The target was a serine/threonine protein kinase from Actinoplanes, possibly a single domain of it.

Target sequence: MQQIEITHEGVSVTSRSDPLMSLFGTEMRPGVTDVVNLPWAEITRITLTRFDVPPGYPRSTSLEIDVAWGEYVTVHEDAEGFAAAVRELCRLSGRPITEDGPIWPAPDGS

Starting nanobody, numbered sequentially along the chain: QVQLQESGGGLVQAGGSLRLSCAASGNIDNLNAFGWYRQAPGKERELVASIRRYIRETYADSVKGRFTISRDNAKNTVYLQMNSLKPEDTAVYYCAARERVEGTSLLHFNLNYDYWGQGTQVTVSS

Predicted starting complex, target first:
């Protein structure tokens, strides 16, 4: 389960995974919650990526947030706050909302 | 290669405090995560705290509010401040470190660390 929020300082992503349980109900791995706080200065690019799945399955969309030193965060479209985040990112960058492609930062020539 | 050296362990009365240090040396420019683990006799090793680039520090529920992980980048040293210690905190404490991997996700659900220290004993008496 994911949440995304656009803040004055940058982008915040919360991601939770459930504990991994054995068939006998024994916890094999604890659940994890990561809170990622990315300042604007560290973000190089935010892109909507539309994934085609096998025929007969719904298409899915994700945000890919790239950071300056080469790692990334992927936020799936079912994340809490996803639509609001896309709208806010496009507003901040001056870009139109599209089905896929770059949505932040502002286009070159700024 | 990276070497991790823990220090600061010892014997302390319940309710006391200790500060563990983990000094990193060698080819350390690519390290982006540190963790403290502990292992008590007869128990599995467990994550106590982690500090990762851009990610809020993580704590085991059993230590939240009592332990604080921090990092001094100038000294390439990670600390674990342990307050309000209890006998159940008795364990060998290990420092671990992870290198960044370009083209990978910052959201890691597996705690795979590349380097480990030899451990420092913490003993909390009643």
């Amino acid at each position: 389960m994911q949440q995304i929020e656009i803040t004055h300082e940058g982008v915040s992503v919360t991601s939770r995974s459930d504990p991994l349980m054995s068939l006998f109900g024994t916890e094999m791995r604890p659940g994890v919650t990561d809170v990622v706080n990315l300042p604007w200065a560290e973000i190089t690019r935010i892109t909507l990526t539309r994934f085609d799945v096998p025929p007969g399955y719904p298409r899915s969309t994700s945000l890919e947030i790239d950071v300056a030193w080469g790692e990334y965060v992927t936020v799936h479209e079912d994340a809490e706050g996803f639509a609001a985040a896309v709208r806010e990112l496009c507003r901040l960058s001056g870009r139109p909302i599209t089905e896929d492609g770059p949505i932040w930062p502002a286009p070159d020539g700024s | 290669q990276v070497q991790l050296q823990e220090s600061g362990g010892g014997l302390v009365q319940a309710g006391g405090s200790l500060r563990l240090s983990c000094a990193a040396s060698g080819n350390i420019d690519n390290l982006n995560a540190f963790g403290w683990y502990r292992q008590a006799p007869g128990k599995e090793r467990e994550l106590v705290a982690s500090i990762r680039r851009y990610i809020r520090e993580t704590y085991a529920d059993s230590v939240k509010g009592r332990f604080t992980i921090s990092r001094d980048n100038a000294k390439n040293t990670v600390y674990l401040q342990m307050n309000s210690l209890k006998p159940e905190d008795t364990a060998v404490y290990y420092c671990a470190a992870r290198e960044r991997v370009e083209g990978t996700s910052l959201l890691h659900f597996n705690l795979n660390y590349d380097y480990w220290g030899q451990g420092t004993q913490v003993t909390v008496s009643s």

All structures and effects on binding described here were computed, and none has been tested by experiment.

## Trial 1: Y54W, I55D, G103S and N110D

The predicted grip on the target loosened with Y54W and I55D in CDR2 and G103S and N110D in CDR3. Neither this variant nor the starting design could be placed reliably on the target, so no contact explained the difference. The starting design remained the reference, the best design so far.

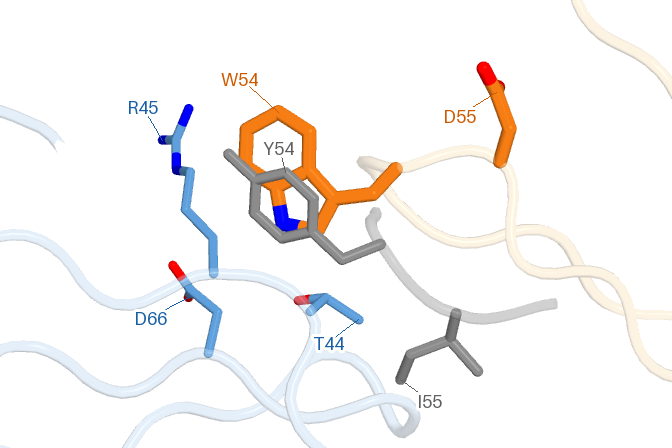
Y54W and I55D near target T44, R45 and D66, with the old binder laid onto the new pose (old side chains gray, new ones orange, target residues blue). Each close-up shows one of several predicted models, with close polar atoms joined by dashes; the text goes by what most predictions agree on, which may be fewer bonds.

## Trial 2: R53K, T104V and L106D

R53K in CDR2, with T104V and L106D in CDR3, brought predicted binding down from the reference. The binding mode was still uncertain, leaving no structural explanation, and the mutations were dropped.

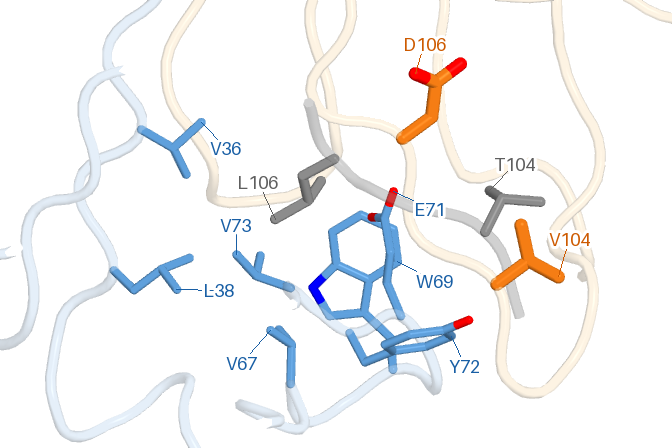
L106D and T104V with target V36, L38, V67 and W69 and the E71 to V73 segment.

## Trial 3: R53T, T104K and L106K

With R53T, T104K and L106K, predicted binding weakened. The same positions had now been tried with a charge of either sign at 106, but without a dependable pose no single change could be blamed. The reference stood.

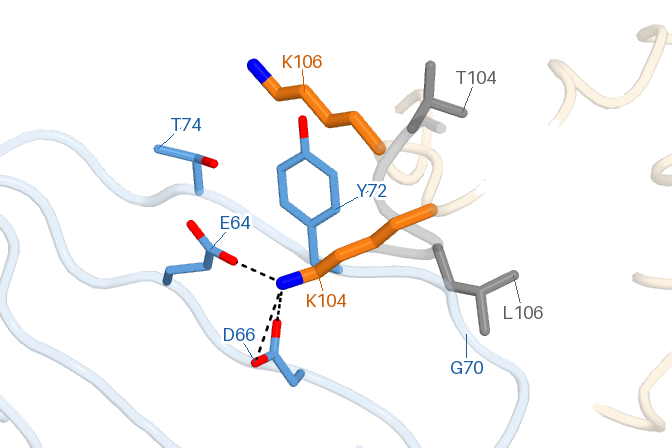
L106K and T104K near target E64, D66, G70, Y72 and T74, with the old binder laid onto the new pose.

## Trial 4: E102L

The E102L variant was predicted to be a better binder than the reference. A well-defined pose emerged, with the new CDR3 leucine resting against target G70. Glycine leaves its backbone exposed to a nonpolar neighbour, and removing a negative charge may also have eased the approach to a surface bearing the target's E71. This variant became the reference.

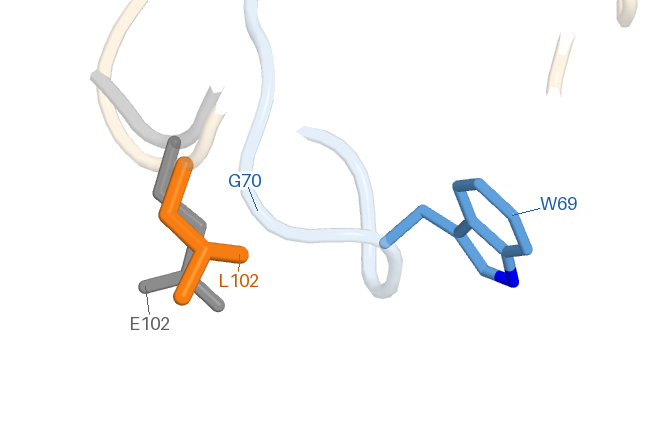
E102L beside target W69 and G70.

## Trial 5: D29N, R56K, S105K and L106I

With the new reference as the baseline, D29N, R56K, S105K and L106I sharply lowered predicted affinity. In the reference, D29 of CDR1 grazed target W69, R56 lay against target V35 and paired with its backbone, and S105 rested on target Y72. Binder L106 contacted target E71 and V73 while hydrogen-bonding backbone to backbone with Y72. The variant had no reliable pose and was discarded. Branching close to the backbone in I106 may have disturbed the pairing, but this was not tested separately.

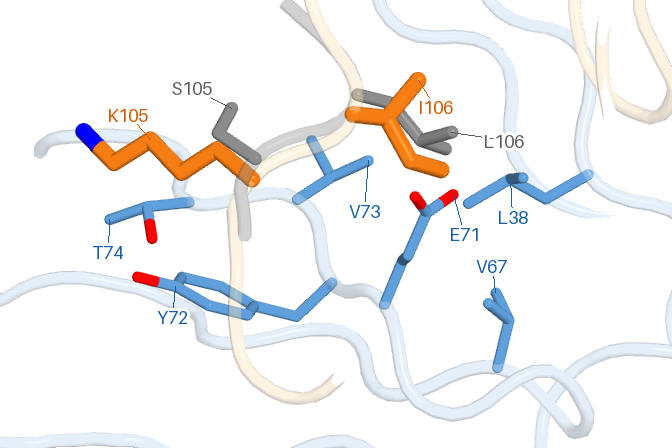
L106I and S105K with target L38, V67 and E71 to T74.

## Trial 6: N32L, Y54D, L106F and F109L

Once N32L, Y54D, L106F and F109L were introduced, the reference was predicted to be much the better binder, and it was kept. Binder N32 had contacted target W69 and hydrogen-bonded to E71, whereas binder F109 had no lasting contact. Binder Y54 had paired with the backbone of target N37, lain against L38, E42 and V67, and hydrogen-bonded to E42. The variant could not be placed reliably. Y54D was a plausible cause, since it exchanged a broad ring for a short acid beside an acidic residue.

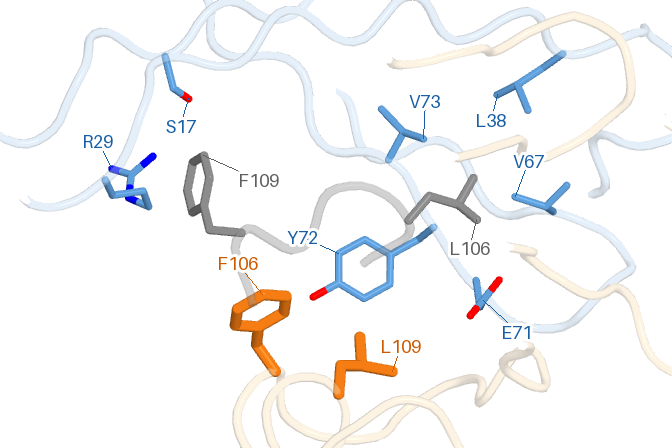
L106F and F109L with target S17, R29, L38, V67 and E71 to V73, with the variant laid onto the earlier pose.

## Trial 7: N32G, I55V and L106F

The modelled grip of the N32G, I55V and L106F variant tightened. F106 preserved the leucine's contacts and extended them to target V36, L38 and the body of Y72, as suits a larger ring on a largely nonpolar patch. Binder G32 gave up the hydrogen bond to target E71 and only brushed W69, which binder Y54 now reached. Binder V55 stayed against target D34 but lost V36. The gain could not be assigned to one mutation, and all three were carried forward.

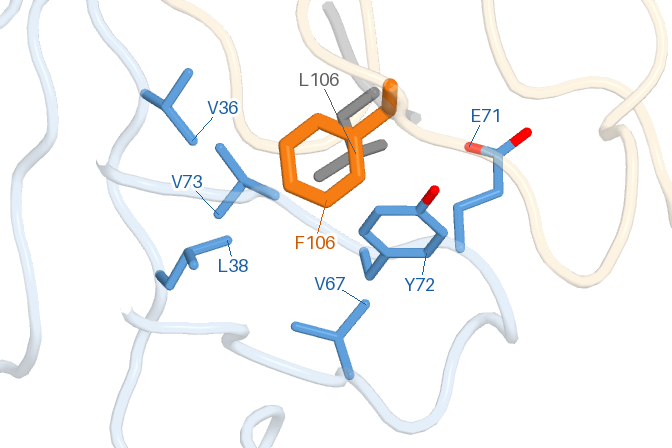
L106F with target V36, L38, V67 and E71 to V73.

## Trial 8: R53S, E57L and T104S

R53S, E57L and T104S on the binder sent predicted binding far below the reference. R53 had lain against target W69, T104 had paired with the backbone of target Y72, and E57 had made no persistent contact. The pose became uncertain, perhaps because serine could not cover the tryptophan as a long arginine had. The variant was set aside.

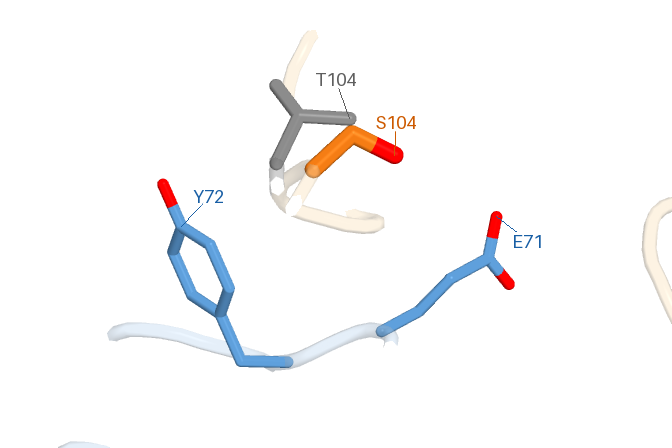
T104S with target E71 and Y72.

## Trial 9: T104S, S105P, F106L and L111D

With T104S, S105P, F106L and L111D, all in CDR3, predicted binding improved, and the variant became the reference. S104 and L106 kept the backbone bonds to target Y72, and P105 rested on that tyrosine as serine had. Position 106 lost its reach to target V36 and L38, binder L107 lost target V73, and position 111 still made no lasting contact. The contacts therefore did not explain the gain, although proline may have stiffened the loop in its bound shape. T104S alone now seemed unlikely to account for the previous trial's loss.

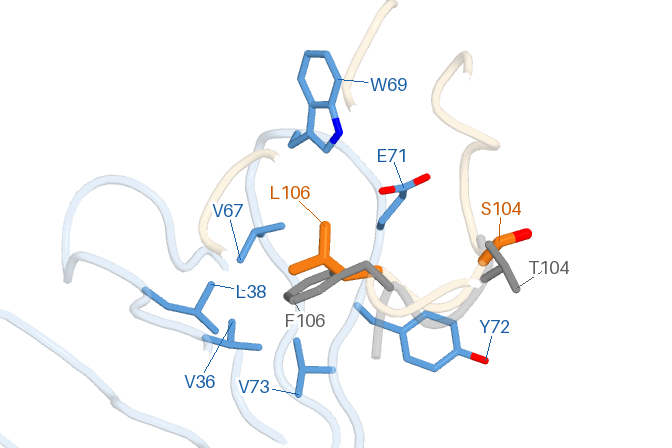
F106L and T104S with target V36, L38, V67, W69 and E71 to V73.

## Trial 10: G32N, R53S and E57L

The G32N, R53S and E57L variant was modelled as a far worse binder than the reference. N32 grazed target E71, and S53 touched W69 and hydrogen-bonded to E71, but the pose moved. Binder L57 now paired with the backbone of target V35, and binder V55 replaced Y54 opposite target N37, suggesting that CDR2 had slipped by one residue. The salt bridge from binder R52 to target D34 was lost, as was Y54's contact with target L38. The reference was retained.

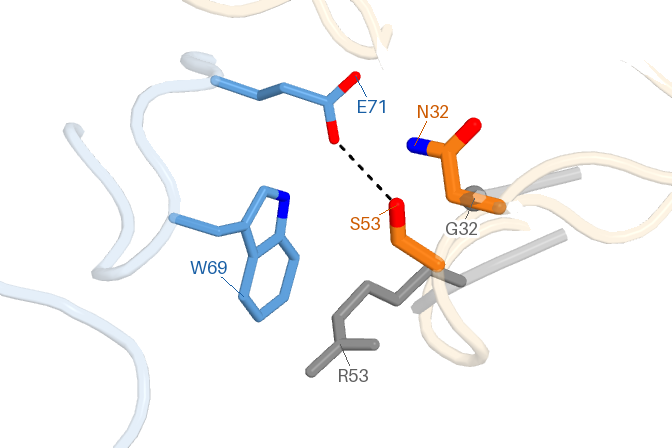
R53S and G32N with target W69 and E71.

## Trial 11: R52H, R56T, S104D and L107V

Against the reference, R52H, R56T, S104D and L107V greatly lowered predicted affinity and were not kept. The original residues had supplied the salt bridge to target D34, backbone bonds to V35 and Y72, and, through binder L107, packing against D34 and V36. No dependable pose remained. Histidine, shorter and mostly uncharged, was probably a poor substitute for arginine, though the other mutations may have contributed.

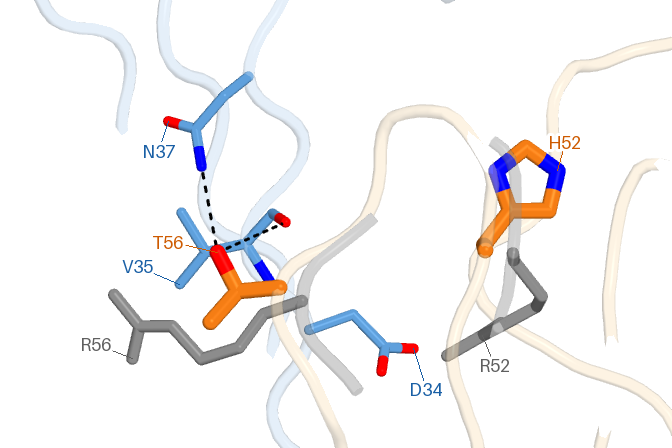
R56T and R52H with target D34, V35 and N37.

## Trial 12: R52L

When R52L was made alone, the reference was predicted to outperform it by a wide margin, and so remained in place. Leucine could not form the salt bridge with target D34, and the model no longer settled on a binding mode. This isolated change suggested that the charge pair helped anchor CDR2.

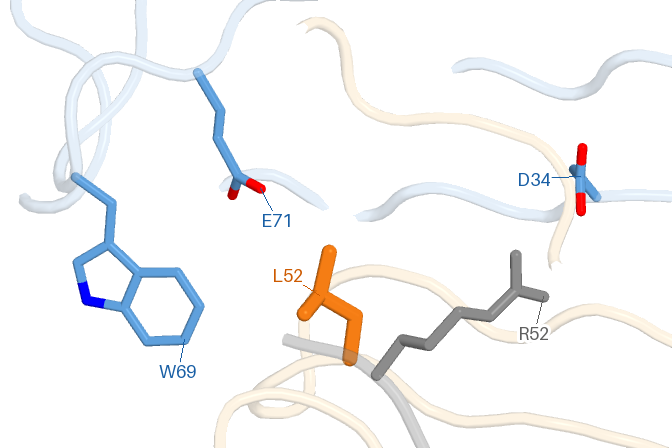
R52L with target D34, W69 and E71.

## Trial 13: R53L, R56K, V101E and S104W

The predicted grip loosened greatly with R53L, R56K, V101E and S104W. In the reference, these positions engaged target W69, V35, E71 and Y72, respectively, V101 doing so through a backbone hydrogen bond. The variant lacked a reliable pose and was dropped. Repulsion between binder E101 and target E71, or crowding by W104, could have contributed.

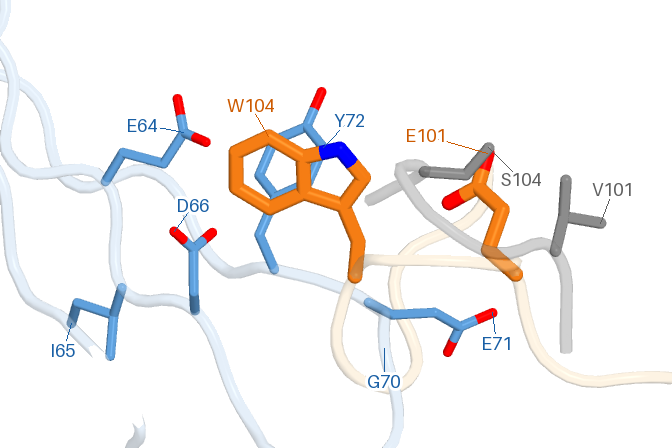
S104W and V101E with target E64 to D66 and G70 to Y72, with the variant laid onto the earlier pose.

## Trial 14: Y54D, P105S and H108Y

Y54D, P105S and H108Y took predicted binding steeply down, leaving the reference unchanged. S105 still touched target Y72, and position 108 lost only a glancing contact with target E71. D54, however, kept none of the tyrosine's contacts with target N37, L38, P39, E42, V67 and W69. In the altered pose, binder R52 left target D34 for E71, binder R53 bridged to E42 and E71, and binder R56 left V35. The new salt bridges apparently could not replace the aromatic packing and backbone pairing.

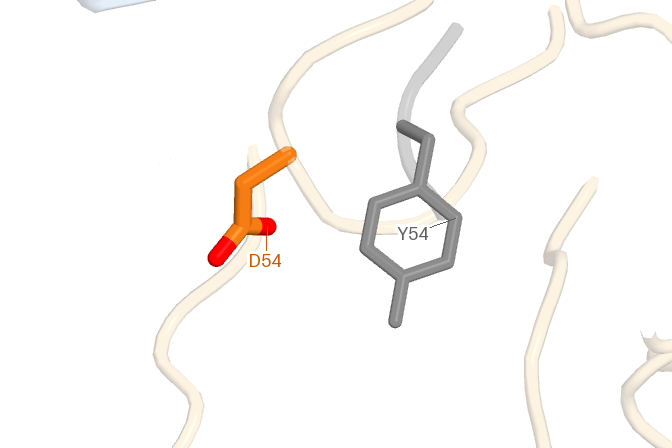
Y54D, with the old binder laid onto the new pose and no target residue close enough to be drawn.

## Trial 15: R56V, G103R and S104T

With R56V, G103R and S104T, predicted binding weakened markedly, and the reference stood. The pose moved, although V56 and T104 kept their backbone bonds to target V35 and Y72. Binder G103 had hydrogen-bonded to the backbone of target G70, whereas R103 merely skimmed G70 and Y72. This close approach may have depended on glycine's small size and flexibility.

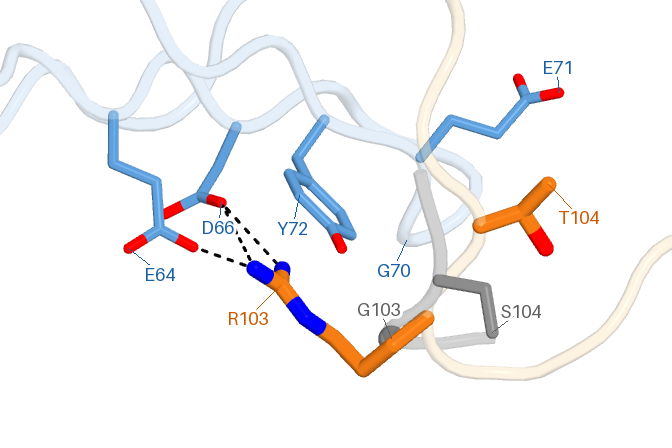
G103R and S104T with target E64, D66 and G70 to Y72.

## Trial 16: G32N, R53G and S104T

The G32N, R53G and S104T variant was predicted to bind far worse than the reference and was discarded. These positions had contacted target W69 and the Y72 backbone, and the variant had no dependable pose. Since N32 and T104 had both appeared in well-placed designs, removing the R53 side chain from target W69 was the likeliest cause, though it was not isolated.

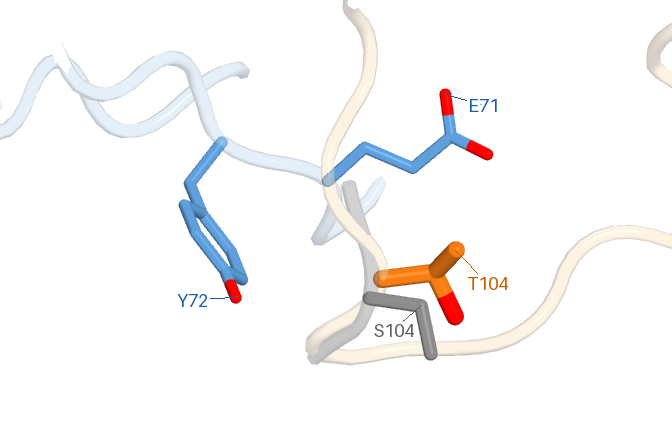
S104T with target E71 and Y72.

## The final design

The best design came from trial 9 and carried N32G, I55V, E102L, T104S, S105P and L111D. Its interface was modelled with confidence, and it was predicted to bind far better than the starting nanobody.

Final sequence: QVQLQESGGGLVQAGGSLRLSCAASGNIDNLGAFGWYRQAPGKERELVASIRRYVRETYADSVKGRFTISRDNAKNTVYLQMNSLKPEDTAVYYCAARERVLGSPLLHFNDNYDYWGQGTQVTVSS

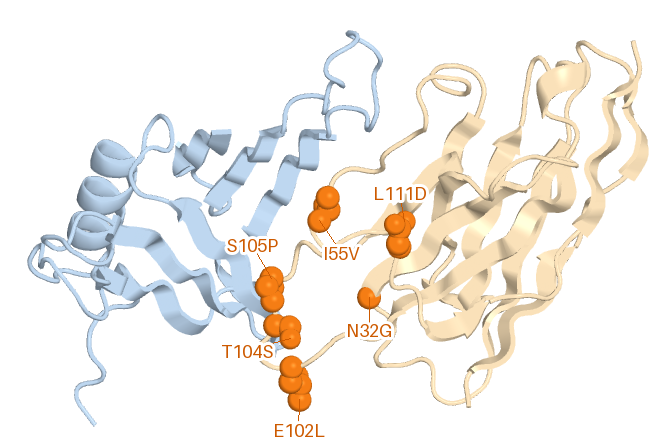
The final complex, with the target pale blue, the binder pale orange and side chains that differ from the start as orange spheres.

The predictions favored a binder that paired its backbone with two target strands. In CDR2, Y54 and R56 bonded to target N37 and V35. The preferred side chains were an arginine at 52 for target D34, an arginine at 53 against W69, and a tyrosine at 54 covering L38, P39, V67 and W69 while hydrogen-bonding to E42.

In CDR3, binder positions 103, 104 and 106 paired with target G70 and Y72, while R100 and V101 engaged W69 and E71. The models favored leucine over glutamate at 102, glycine at 103, serine or threonine at 104, proline or serine at 105, leucine or phenylalanine at 106, and leucine at 107 against target D34 and V36.

The clearest change to avoid was loss of R52. Replacing R53, placing aspartate at 54, or adding bulk or charge at 103 and 104 also accompanied weaker predicted binding, although always alongside other mutations.